Student: Which surface of this bacterial DUF1273 family protein does the minibinder cover?

Target: MENEKRLHRCCFTGHRLEKLSLSENEVKHLLEKAIDNAIADGYVTFITGMAKGTDIWAAEIVLEKKKRNDALRLICAIPHPDFEKRRGFFEERRYNRILKNADYVTIISDHYYRACYQKRNEWMVDRSSLVIAV

Starting binder: RAPLLAIYVDVRRGRGITLVDMDDGSRVRIEFADFDTAEEFVARVREEVPDFEFSDSLLLILAYLFRRR

Modelled complex:
Amino acid sequence: MENEKRLHRCCFTGHRLEKLSLSENEVKHLLEKAIDNAIADGYVTFITGMAKGTDIWAAEIVLEKKKRNDALRLICAIPHPDFEKRRGFFEERRYNRILKNADYVTIISDHYYRACYQKRNEWMVDRSSLVIAV
Amino acid sequence: RAPLLAIYVDVRRGRGITLVDMDDGSRVRIEFADFDTAEEFVARVREEVPDFEFSDSLLLILAYLFRRR
Repeated sequence: MENEKRLHRCCFTGHRLEKLSLSENEVKHLLEKAIDNAIADGYVTFITGMAKGTDIWAAEIVLEKKKRNDALRLICAIPHPDFEKRRGFFEERRYNRILKNADYVTIISDHYYRACYQKRNEWMVDRSSLVIAV
Repeated sequence: RAPLLAIYVDVRRGRGITLVDMDDGSRVRIEFADFDTAEEFVARVREEVPDFEFSDSLLLILAYLFRRR
């Protein structure tokens, strides 16, 4: 049932442009523990908003864990087609690798508008029973 | 130094958050009677524990969940 499947889905929300005192490694450590804790609680599907920073790191962690846990699924929810276009080779490669290996990718709006990020967040919440905020 | 905490929102319950200590797994559930109370809680924590950072999206998500009900 859709309601029962939703019980096993969670999504992430994190900082977009926050000036955190934590390093990338510290944030990834927190994310990995939070993801492991959610898996232990029965969550198998993870929805990321693909925002630079925590969303990308969370997606990479889920993809790594999928290599050893076939029940895990990754969904990418992108607010619009031009979301966070990247110029750097490595950053564009990270982003594209996540999209290539995700189980499902959806684009919330066909164009940017101011509320599209909140609509993306609402889409993720509506399809989840847990939100992990870092 | 602030503790390493994750914030969980149970979407079906709404109306609150769970603070999870990632070092020992302990959990504290905090429920809010309404969105204004949740806003006041966040404001007080920011004032009293300035190194602890709430995601900007947390309040928006809580507002959405309160509105849905």

Tutor: The binder's first strand pairs with the target's S129 to A133 stretch, near a helix carrying A34. Its second helix lies against the target's T13 and the Q118 to D126 helix. All structures and outcomes here are computed, with no experimental check. Each step modifies the parent, the best design so far.

Student: What does A6N+L60S do?

Tutor: It is predicted to bind worse. Binder A6 grazes target L30, A34 and A133, while L60 rests on target Q118. Both become polar, perhaps costing nonpolar contact, but the variant cannot be placed reliably.

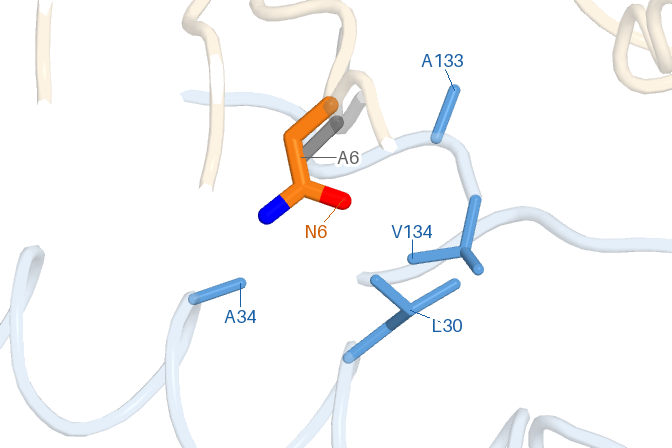
A6N near target L30, A34 and A133, with the old side chain gray, the new orange and target residues blue. In every panel, a dashed line is a polar contact in that particular model; the discussion ignores those that don't recur across predictions.

Student: And S55H+R67Y?

Tutor: That is predicted to be neutral, and the parent stays. Binder loop residue S55 brushes target T13 and H15. Tyrosine cannot keep R67's salt bridge to target E122, but an uncertain pose leaves the tie unexplained.

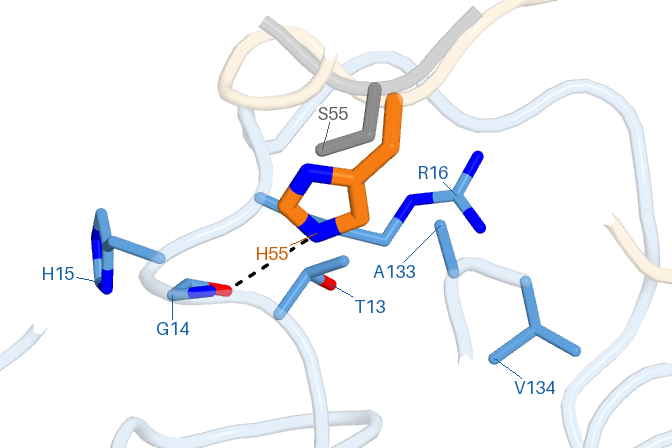
S55H near target T13, G14 and H15.

Student: How about Y8E+V11I?

Tutor: It is expected to hurt. Binder Y8 covers target A34 and L130, and V11 sits against target V125 and S128 to L130. Glutamate may suit that largely nonpolar patch poorly, though no dependable pose emerges.

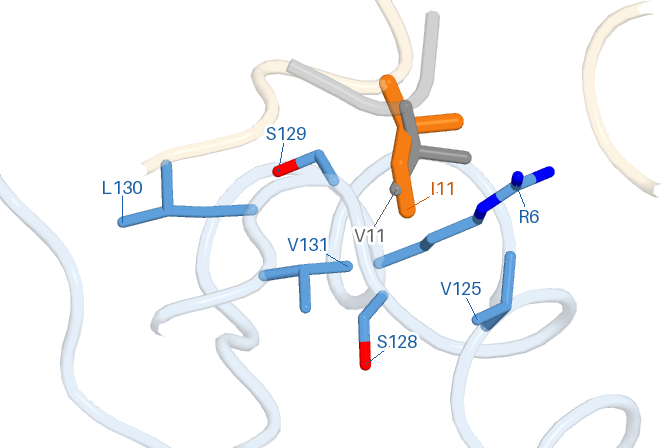
V11I near target V125, S129 and L130.

Student: What about L4Y+S57G?

Tutor: It is predicted to bind far better and becomes the parent. Binder Y4 has no stable contact, and G57 gives up serine's hydrogen bond to target T13. The binder shifts: E53 and S55 engage target H15, and L58 reaches target A133, while V9 and V11 loosen. Removing the serine may permit this reseating, but neither substitution is tested alone.

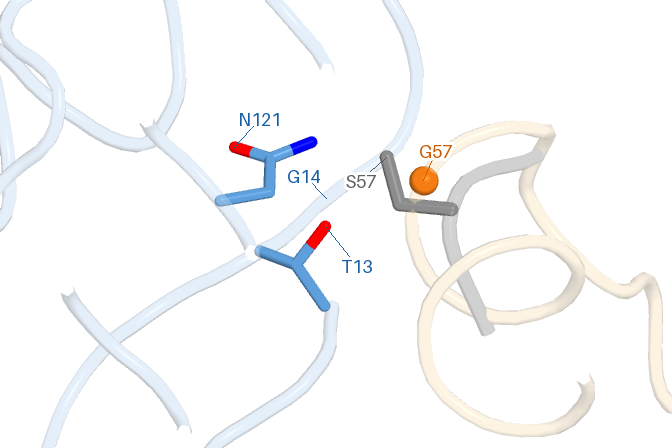
S57G near target T13, G14 and N121.

Student: What follows from V11E+Y64E?

Tutor: It is predicted to be strongly deleterious, with no trustworthy pose. Binder V11 now only skims target S129, but Y64 lies across target E122, V125 and D126, hydrogen bonding to D126. Glutamate there would probably repel both acids.

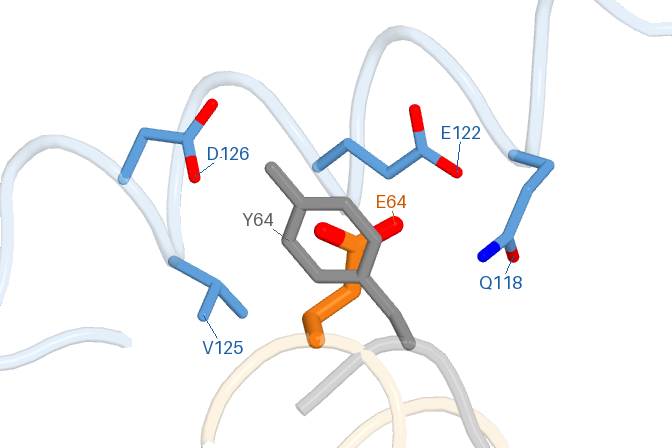
Y64E, laid onto the parent's pose, near target E122, V125 and D126.

Student: And R12S+Y64H?

Tutor: This is expected to hurt greatly. Binder R12 leans on target L7 and hydrogen bonds to its backbone. Serine is shorter, and histidine may not span what Y64 does, though the placement is uncertain.

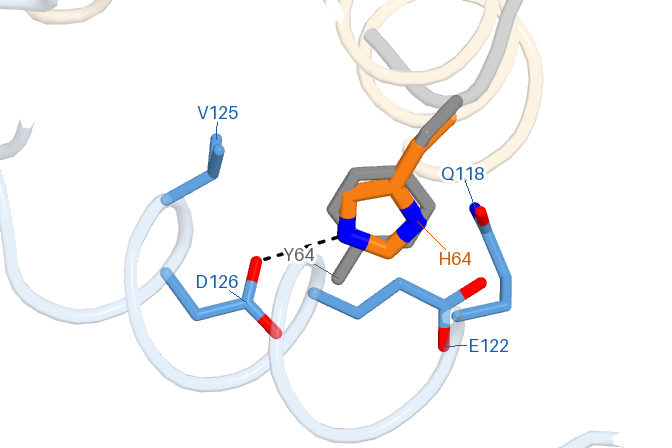
Y64H near target E122, V125 and D126.

Student: What of R12A+Y64S?

Tutor: It is predicted to bind far worse, without a settled pose. Small side chains presumably forfeit the packing on target L7 and V125, and either loss could be responsible.

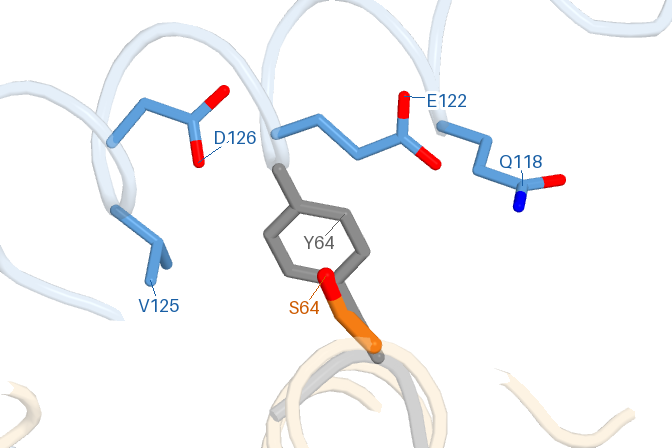
Y64S near target E122, V125 and D126.

Student: How does L58K+Y64R fare?

Tutor: The prediction is strongly deleterious, and the pose unresolved. Lysine puts charge where binder L58 meets target A133. Arginine could complement the target's acids, yet every Y64 replacement so far fares badly. That suggests the phenol ring matters, although each comes with another substitution.

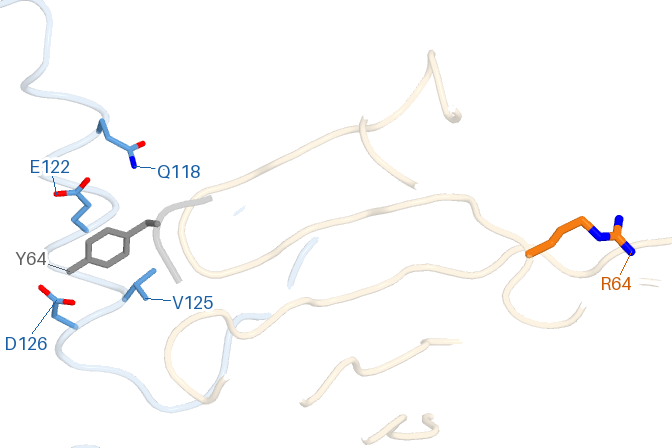
Y64R, laid onto the parent's pose, near target E122, V125 and D126.

Student: What happens with S55W+L58F?

Tutor: It is expected to hurt badly. Binder S55 fits against target G14 and H15, and L58 against A133. Large rings may crowd these spots, but there is no firm pose to confirm it.

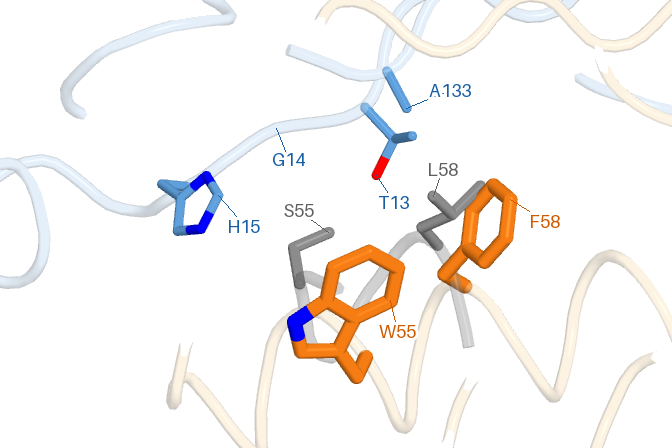
S55W+L58F near target G14, H15 and A133.

Student: And A2D+A6Y?

Tutor: It is predicted to bind worse. Previously free, binder position 2 now grazes target L22. Y6 trades a light touch on target A133 for packing on A34 and a hydrogen bond to N37. These added contacts do not explain the decline.

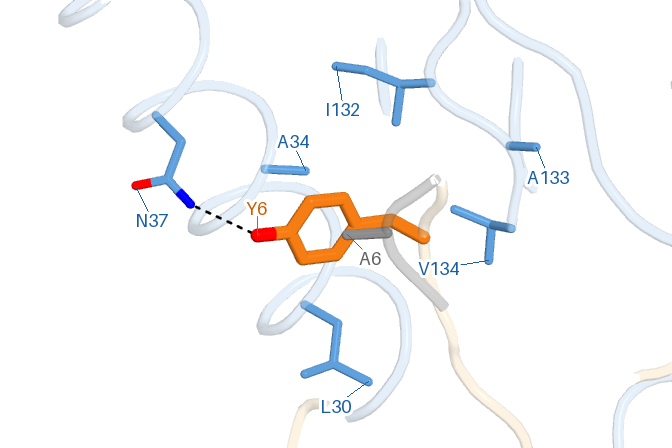
A6Y near target A34, N37 and A133.

Student: What does D10A+L65V bring?

Tutor: It is predicted to be deleterious. Binder position 10 skims target S129 either way, but the shorter V65 loses leucine's packing on target V125. Binder E53 also stops packing on target H15. Those losses may outweigh a new hydrogen bond from binder M22's backbone to target K33.

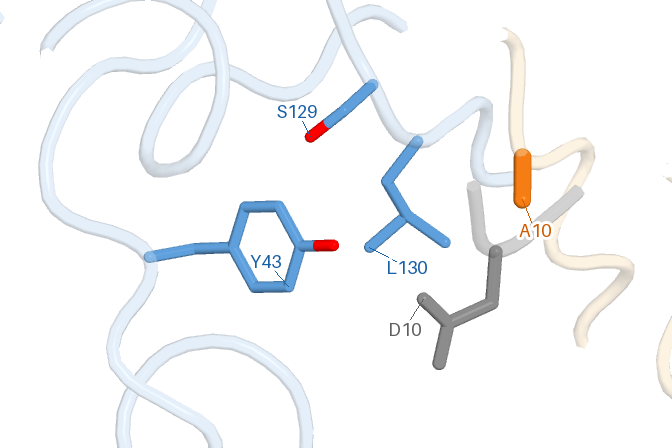
D10A near target Y43, S129 and L130.

Student: How about V9I+L60R?

Tutor: It is predicted to bind much worse. Binder V9 lightly meets target S129 and L130, and L60 rests on Q118. Both polar replacements of L60 accompany declines, hinting that leucine suits it, but neither is isolated or reliably placed.

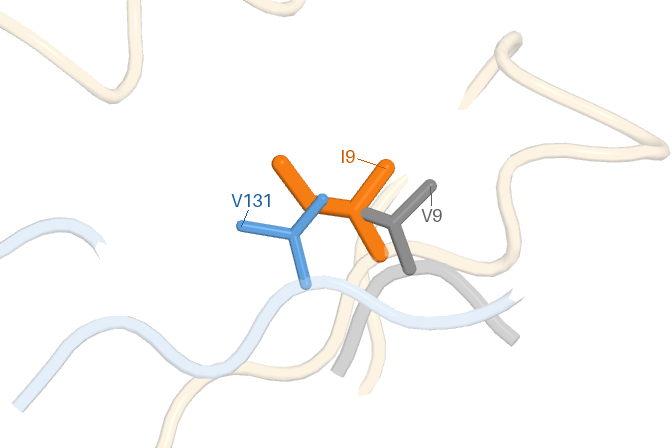
V9I near target V131.

Student: And L65F+R68Y?

Tutor: A large deleterious effect is predicted, with the pose in doubt. Phenylalanine may be too bulky against target V125. Tyrosine removes binder R68's like-charge approach to target R6, but also its salt bridge to D126.

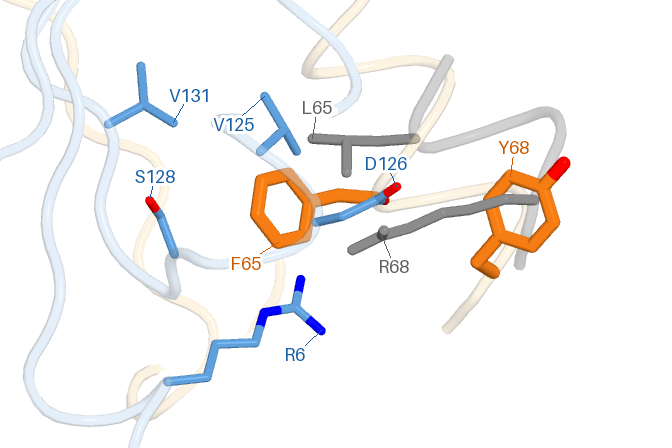
L65F+R68Y near target R6, V125 and D126.

Student: What about A6L+V11L?

Tutor: It is expected to help, and becomes the parent. Binder L6 packs on target A34. L11 goes from valine's faint contact to packing on target V125 and S128 to V131, with a backbone hydrogen bond to S129. Binder Y4 and Y8 gain contacts, while L58 and L65 lose packing. Longer nonpolar side chains plausibly fill the surface better, though their shares are unknown.

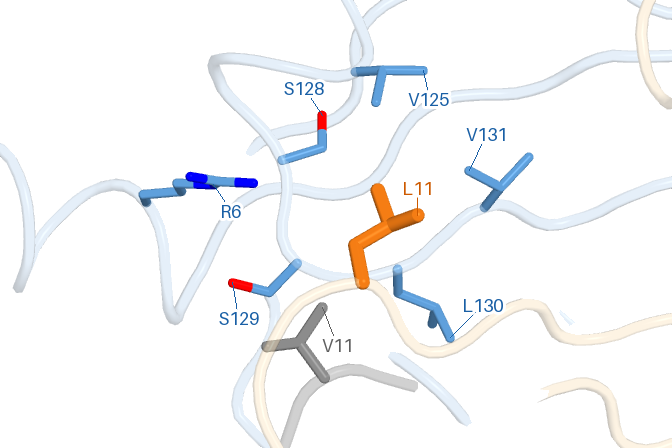
V11L, with the old binder laid onto the new pose, near target V125, S129 and V131.

Student: What does I7Y+R68E do?

Tutor: It is predicted to bind far worse, and no clear pose results. Binder I7 packs and pairs backbones with target A133, where tyrosine may not fit. E68 could attract target R6 but would face D126 with like charge.

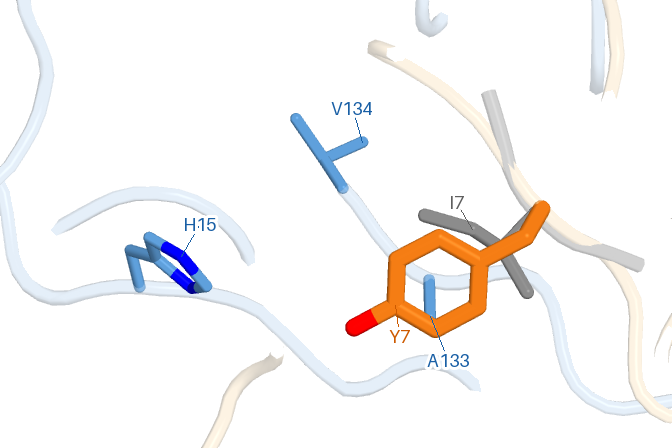
I7Y near target H15, A133 and V134.

Student: And P3R+L5A?

Tutor: It is predicted to be beneficial and is kept. Binder R3 grazes target L30, where proline had no steady contact. L5 only brushed the target, whereas A5 takes over I7's backbone pairing with target A133. The strand slides two residues, bringing binder Y4 to target A34 and N37, and L6 to L130. Removing proline or shrinking leucine may allow this register.

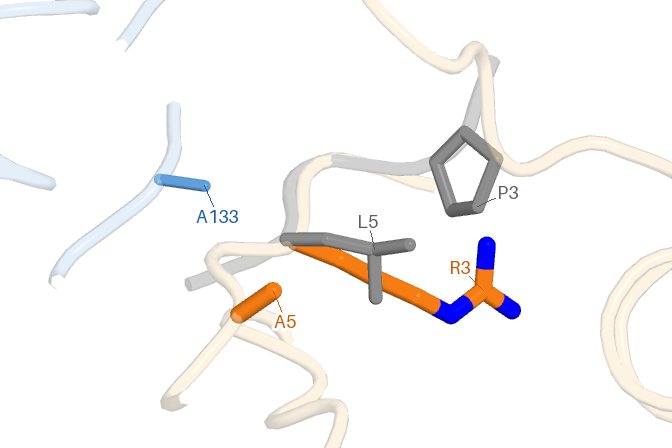
P3R+L5A, with the old binder laid onto the new pose, near target A133.

Student: Which design is best overall?

Tutor: The one carrying L4Y+S57G, A6L+V11L and P3R+L5A. It has a confident modelled interface and is predicted to bind far better than the start.

Final binder: RARYALIYVDLRRGRGITLVDMDDGSRVRIEFADFDTAEEFVARVREEVPDFEFSDGLLLILAYLFRRR

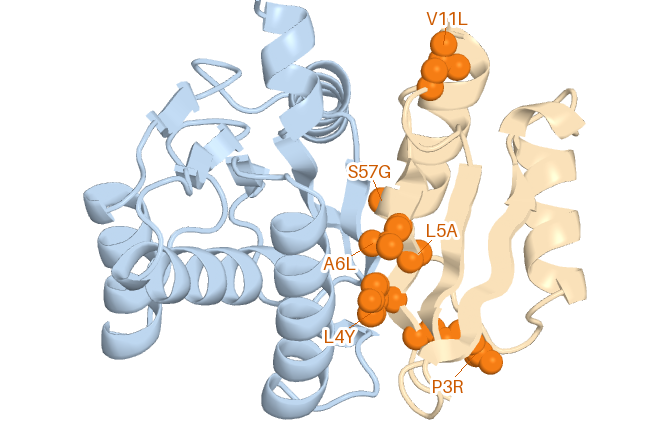
The final complex, with the target pale blue, the binder pale orange and side chains differing from the start as orange spheres.

Student: So what does this target want?

Tutor: The predictions favor a strand whose A5, I7 and V9 pair backbones with target A133, V131 and S129. Between them, binder L6 and Y8 cover target L130, while Y4 offers a ring to target A34 and a hydrogen bond to N37.

On the binder helix, they favor aliphatic L58, I61 and L65 over target T13, A133 and V125, with tyrosine at 64 spanning target E122 to D126. Small residues at binder 55 and 57 appear to suit target T13 to H15. Around the rim, binder R12 holds target L7, and R13, D56, R67 and R68 form salt bridges with target D41, K19, E122 and D126, respectively.

Since substitutions come in pairs, the cautions are tentative: avoid replacing binder Y64 or R68, putting acids beside target D126, making position 58 or 60 polar, or adding large rings at binder 7, 55, 58 or 65.